# Shaping a minibinder against a Colwelliaceae DUF3019 protein

A valine flanked by a cysteine and a leucine sits in one strand of our site, on a DUF3019 domain-containing protein from Colwelliaceae. All structures and binding changes here were computed by a structure prediction model, and none was measured.

The target: MRFLVSLIMFSLLFISNINKSFAVSDNKFSALPNKCVLNNKDANCNTEVTLSWELESAQSICVLKNDEIIFCQNKTLKGTHTIRISSNKSLLFKLVEMDSLVELSKIKFNLLYLGKTSSKRRKLPWQIL

The starting binder, 82 residues long: NLYIEEYEYEYRFKAVDDDGNEEEFTFTIRAIRRRPEEDEDEEEEYFYEFGIFVSEVGDDDGGVFISEALLEEIIEDFLADQ

Structure prediction before any mutation:
């Protein structure tokens, strides 16, 4: 007995959550995705990251990746910026005021790896929905 | 006229960051089983398609990217169990 298994559309693999803002903070700064899961520590995370901000008042900002400026925008209230990353280490994104470099917010882009001894994979029975 | 069945799997695993913090991740995998209409051939053909994953994140409001290598391992393991 032989089954032909065909993977018809296996392209970009994204698992995303609806990004909901929950904090009543002065400034909002988020990354989508903000985590990358790899099968081992030798792998690189290669993905696009969309950074989003919403400020209490329009101001000029820069975004840093590991303390390196990656872009700046004059007099912005909210916006987004998409970058492509390739990294084998977690990244730190900072939102700073352009002239003073005062940190307004930060977010960790975290890399995680399957655990060797405590990782368990679960399979559920087939379910028809 | 295809014969179509849809299945949902919940896939769970744990991962550890560089600081030793563990997180548990839950994925929904949609598998679509299609049979060609009029199986005139001598053997039945079955297809599996993998849909877009939707991850439910615990206490974090960000999205999660799964590397292609890891996803390939998950898919291969699923296929091996069939």
């Amino acid at each position: 007995m032989r089954f032909l298994v065909s993977l018809i559309m296996f392209s970009l693999l994204f698992i995303s959550n609806i990004n909901k803002s929950f904090a009543v903070s002065d400034n909002k700064f988020s990354a989508l995705p903000n985590k990358c899961v790899l099968n081992n520590k030798d792998a690189n995370c290669n993905t696009e990251v969309t950074l989003s901000w919403e400020l209490e008042s329009a101001q000029s900002i820069c975004v840093l990746k590991n303390d390196e400026i990656i872009f700046c925008q004059n007099k912005t209230l909210k916006g987004t910026h998409t970058i492509r990353i390739s990294s084998n280490k977690s990244l730190l994104f900072k939102l700073v005021e352009m002239d003073s470099l005062v940190e307004l917010s930060k977010i960790k882009f975290n890399l995680l790896y399957l655990g060797k001894t405590s990782s368990k994979r679960r399979k559920l029975p087939w379910q028809i929905l | 006229n295809l014969y179509i069945e849809e299945y949902e799997y919940e896939y769970r695993f744990k991962a550890v960051d560089d600081d030793g913090n563990e997180e548990e991740f839950t994925f929904t995998i949609r598998a679509i089983r299609r049979r060609p209409e009029e199986d005139e051939d001598e053997e039945e053909e079955y297809f599996y398609e993998f849909g877009i994953f939707v991850s439910e994140v615990g206490d974090d409001d960000g999205g999660v990217f799964i590397s292609e290598a890891l996803l390939e391992e998950i898919i291969e393991d699923f296929l091996a169990d069939q």

Each mutant was built on the best design so far, the template, and compared with it.

## 1. A15H+D61S+F65M

Binder A15 rested on target L112, loop residue D61 grazed K20, and strand residue F65 covered P33, C36 and C45 through T47. The mutant was annotated as lowering predicted affinity. In a different pose, H15 hydrogen-bonded to target S90 and L111, S61 lost contact, and M65 missed C45 and N46. A flexible methionine may cover this patch less well than a ring.

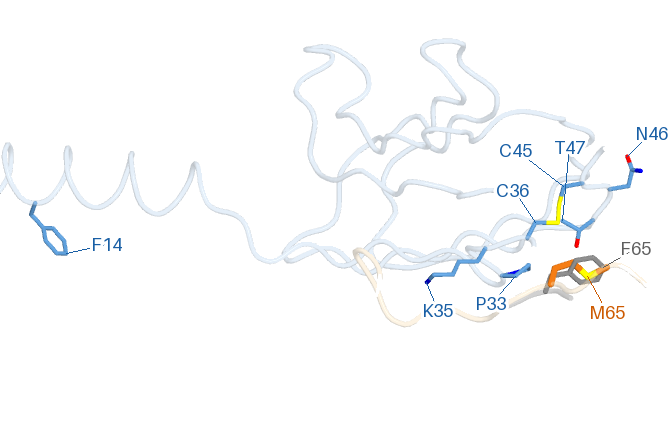
F65M near target P33, C36, C45 and T47, with the old side chain gray, the new one orange and target residues blue. Here and below, any dashes link polar atoms that lie close in one sampled model; the text counts only contacts that most of the models share.

## 2. D19S+G63A+F78L

Binder D19 formed a salt bridge with target K108, G63 paired its backbone with N34 and K35, and F78 had no steady partner. The predicted hold became looser. A63 gained nonpolar neighbors but lost the K35 pairing, and S19 gave up the salt bridge; either loss could explain the result.

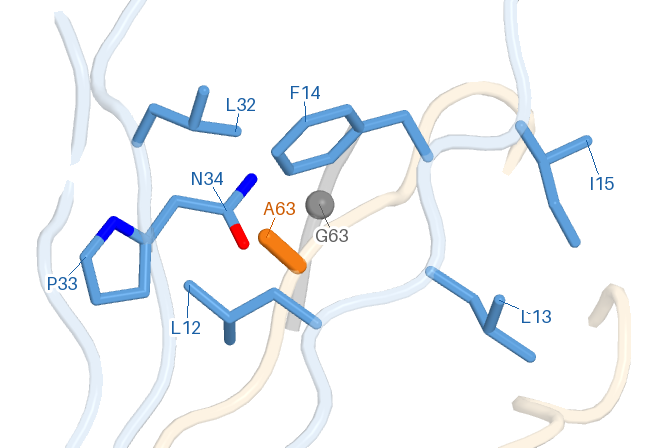
G63A beside target F14, L32, P33 and N34.

## 3. E8L+R12K+L71M

Binder E8 was free, R12 lay near the like-charged target R122, and L71 brushed L13. With these swaps, modelled binding stayed about the same. L8 and K12 only skimmed the target's tail and M71 made no steady contact, suggesting that little was at stake.

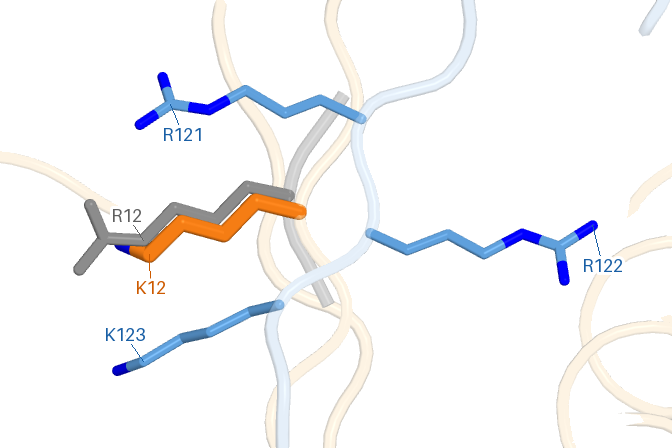
R12K near target R121, R122 and K123.

## 4. Y7F+R12P+F13I

In the binder's first strand, Y7 touched target W126, R12 neighbored R122, and F13 spanned V37 and L114. The computed verdict was inconsequential. F7 let go and I13 kept only L114. Removing the repulsive charge at 12, or a new contact from binder D81 to W126, may have compensated.

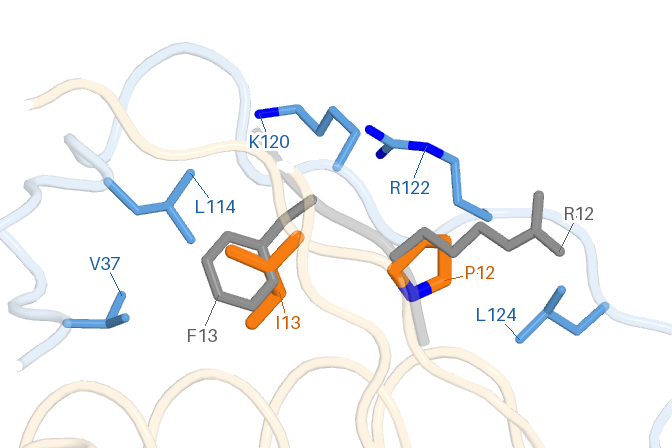
R12P and F13I with target V37, L114, R122 and L124.

## 5. Y7L+A15M+D77P

Binder Y7 lay against target W126, A15 against L112, and helix residue D77 bridged to R121. Predicted affinity fell sharply. L7 moved to K123 and M15 reached V37, L112 and L114, but the salt bridge vanished. Proline lacks the amide hydrogen a helix needs, making P77 a plausible culprit.

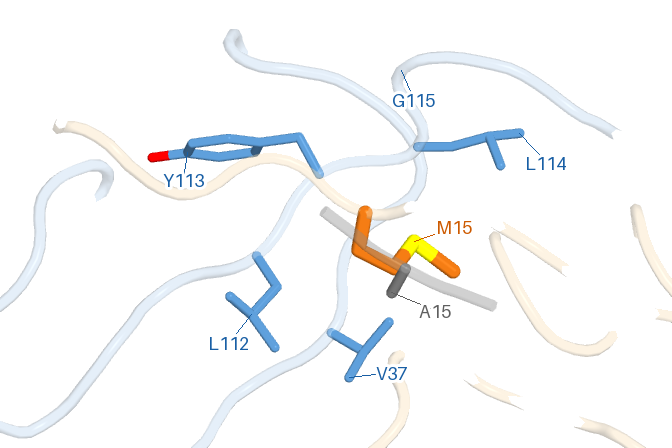
A15M among target V37, L112 and L114.

## 6. F13I+Y48I+V57D

Binder F13 contacted target V37 and L114, Y48 contacted V5, and V57 was free. The expected hold was neither tighter nor looser. I13 again kept only L114, I48 paired its backbone with target I8, and D57 stayed free. The ring at 13 appeared dispensable.

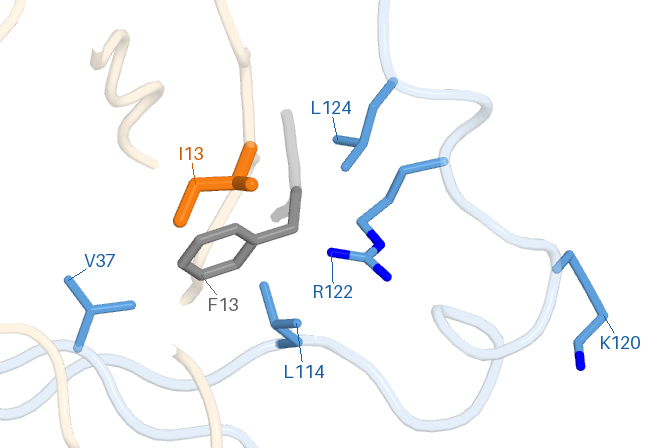
F13I with target V37 and L114.

## 7. A15V+Y46Q+F65R

Binder A15 touched target L112, Y46 touched F3, and F65 lay over the patch around C36. These swaps gave a weaker predicted binder. V15 reached L112 through L114, but Q46 detached and binder D17 lost N110 and L112. Like methionine earlier, R65 missed C45 and N46, again hinting that a ring suits this patch.

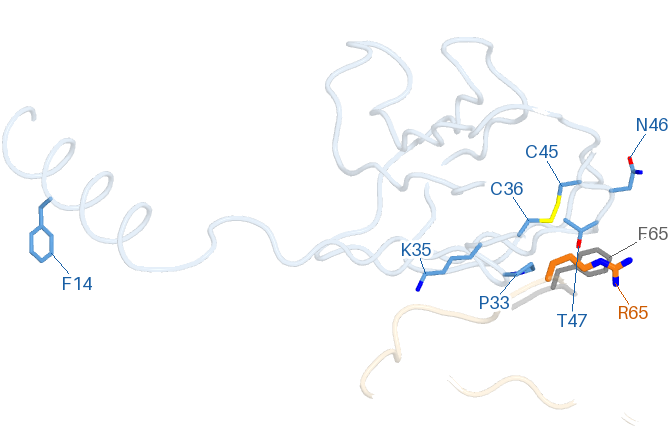
F65R near target P33, C36, C45 and T47.

## 8. K14I+F53T+D81S

Binder K14 skimmed target Y113 through G115, while F53 and D81 had no steady contacts. The modelled verdict was beneficial, and this mutant became the template. I14 formed a backbone hydrogen bond with G115, and T53 and S81 stayed free. Isoleucine favors strands and removes a positive charge near a basic stretch of target, which may have helped, though no swap was tested alone.

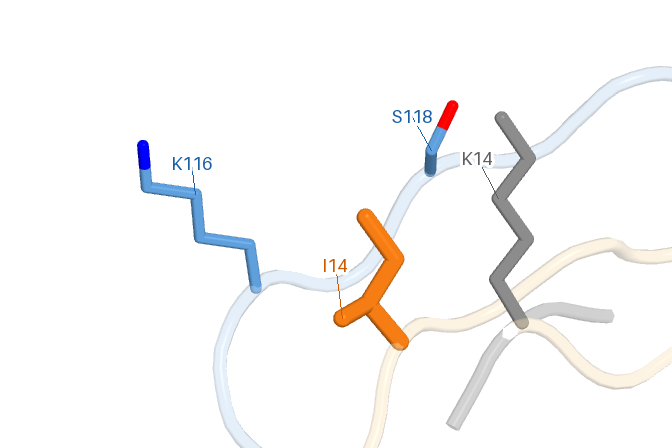
K14I beside target K116 and S118.

## 9. Y7F+E8A+A69T

Binder Y7 and E8 lightly touched the target's tail around L124, and A69 grazed N39. The mutant was annotated as affinity-lowering in the model. F7 met W126, A8 paired with L124, and T69 settled against N39, while binder L70 lost L38. These mostly added contacts do not explain the decline.

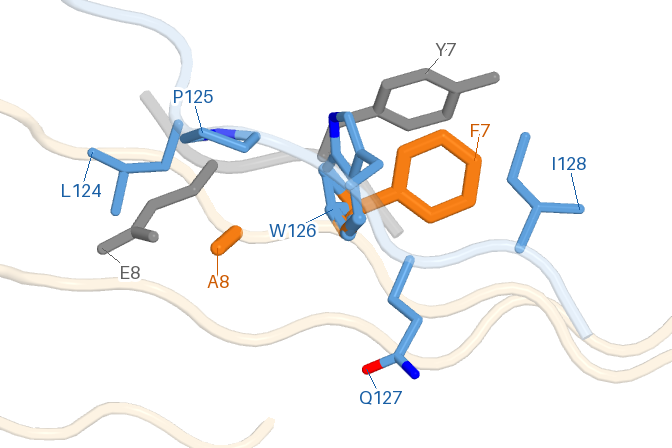
E8A and Y7F along target L124 through I128.

## 10. E6F+Y48A+D77V

Binder E6 brushed target L124, Y48 was now free, and D77 just reached R121. The computed hold loosened. F6 engaged L124 and W126, but A48 and V77 had no steady partner. Removing two acids near a basic tail may have cost more than the ring gained.

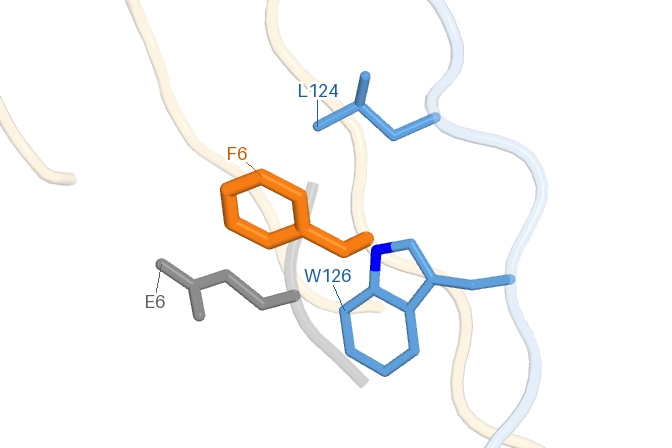
E6F against target L124 and W126.

## 11. Y11Q+A15M+E23Q

Binder Y11 leaned on target R121, A15 on L112, and E23 touched L112 while bridging to K35. The swaps produced a stronger predicted binder, the new template. Q11 hydrogen-bonded to the backbone of R121 and L124, M15 covered V37 and L112 through L114, and Q23 kept only L112. Methionine's reach probably suits this hydrophobic surface, although it had not rescued mutant 5.

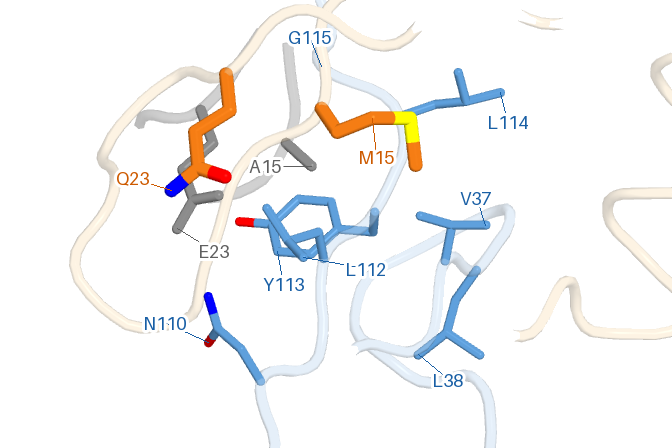
A15M and E23Q with target V37, L112, Y113 and L114.

## 12. D59A+E73D+F78D

In this template, binder D59 and E73 formed salt bridges with target K35 and R122, and F78 lay against W126. The predicted verdict was detrimental. A59 lost contact, D73 turned to N39, and D78 bridged to R121. The new ion pair apparently could not repay the lost bridges and aromatic packing.

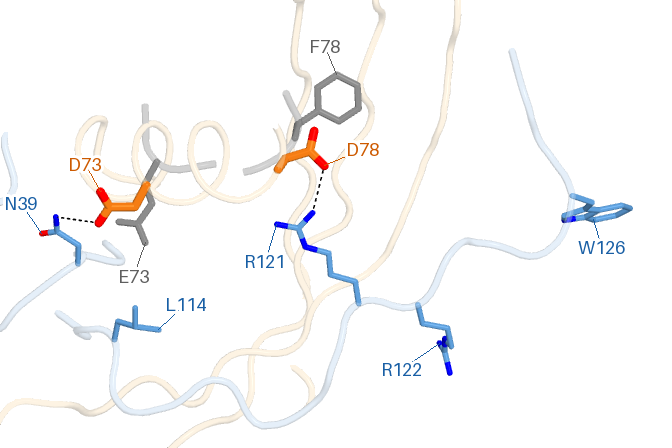
E73D and F78D with target N39, R121, R122 and W126.

## 13. E22K+I29L+I66S

Binder E22 grazed target T117, I29 touched W126, and I66 rested on V37. Modelled affinity dropped steeply. The binder adopted another pose, with K22 and L29 detached and S66 beside P33, K35 and T47. Trading a hydrophobic partner of V37 for a small polar residue may have unseated it.

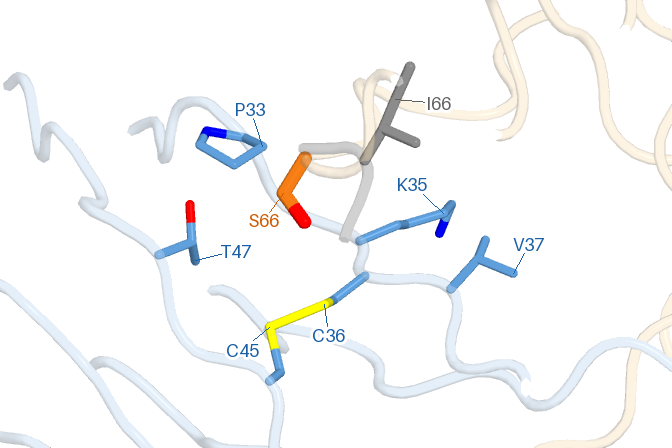
I66S near target P33, K35, V37 and T47.

## 14. E8A+V64A+E73K

Binder E8 paired with target L129, V64 touched K35 and V37, and E73 bridged to R122. The expected hold was looser. A8 paired with L124 instead, A64 lost V37, and K73 moved to L114. Reduced cover of V37 and the charge reversal were both plausible causes.

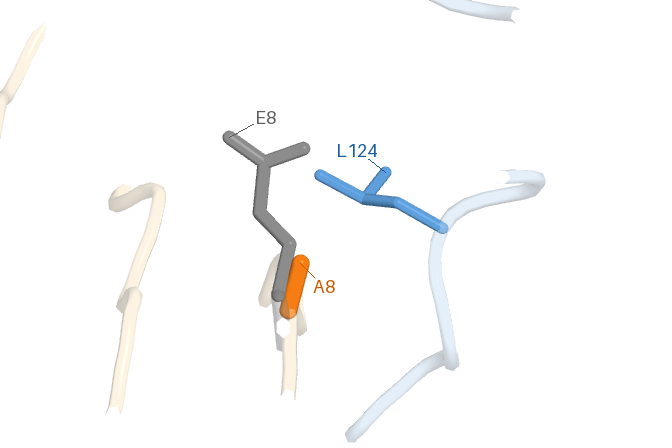
E8A beside target L124, with the old binder laid onto the new pose.

## 15. Q11L+F13L+F27M

Binder Q11 hydrogen-bonded to target R121 and L124, F13 touched L114, R122 and W126, and F27 also met W126. The result was a weaker binder in the prediction. L11, L13 and M27 regrouped around V37, L112 and L114, leaving W126. Leucine cannot make glutamine's side-chain hydrogen bonds, which may have mattered.

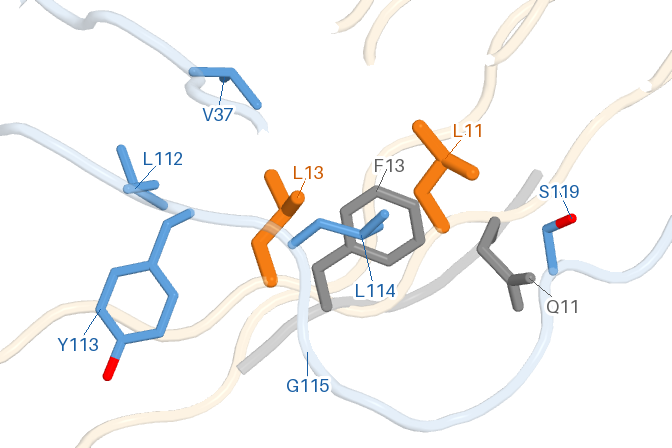
F13L and Q11L with target V37, L112, L114 and S119, the old binder laid onto the new pose.

## 16. F13S+G62A+G63T

Binder F13 contacted target L114, R122 and W126, G62 skimmed A31, L32 and N34, and G63 paired with N34 and K35. The computed verdict was beneficial, and the mutant became the template. S13 hydrogen-bonded to T117 and A62 met K35. Unlike the earlier alanine, T63 kept both backbone pairings, while adding L32 contact and further bonds to N34. This richer polar network probably helped, though the credit cannot be divided.

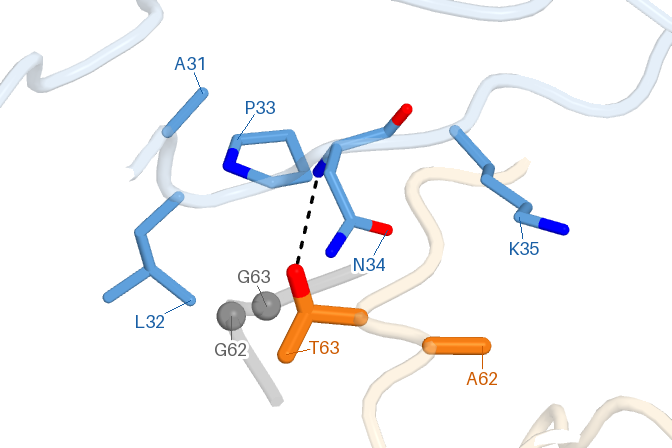
G63T and G62A beside target L32, N34 and K35.

## What this target wants

The best design combined the swaps of mutants 8, 11 and 16. Its predicted binding was far better than the start's, with a confidently modelled interface.

Its sequence: NLYIEEYEYEQRSIMVDDDGNEQEFTFTIRAIRRRPEEDEDEEEEYFYEFGITVSEVGDDDATVFISEALLEEIIEDFLASQ

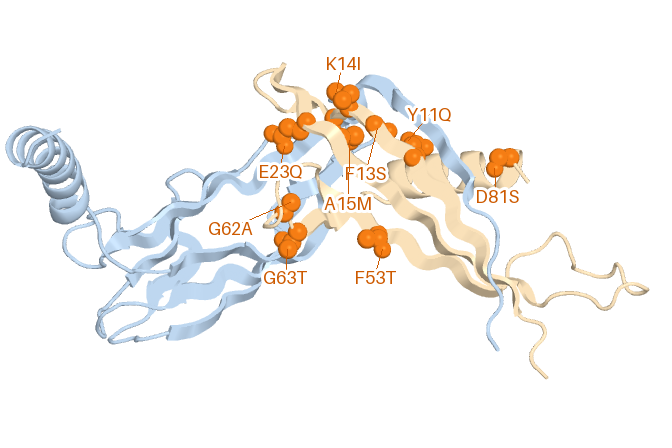
The final complex, target pale blue and binder pale orange, with side chains that differ from the start as orange spheres.

The predictions favor pairing with two target strands: binder positions 8 to 16 along target Y113 to K123, and 63 to 67 along N34 to V37. Strand-friendly I14 and T63 fit these edges, as do polar Q11 and S13 facing target T117.

They also favor hydrophobic cover for target V37 and L112, drawn from binder M15, F25, F27, V64, I66 and L70, with aromatic F65 over P33, C36 and T47. Around the rim, binder acids meet target bases: E10 with R121, D19 with K108, E56 and D59 with K35, and D77 with K120.

Since swaps came in groups, the cautions are tentative. The predictions argue against shrinking binder positions 64 or 66, replacing F65, putting proline in the helix, or stripping several acids at once. Extra contacts with the target's far tail, around W126, did not reliably improve predicted binding.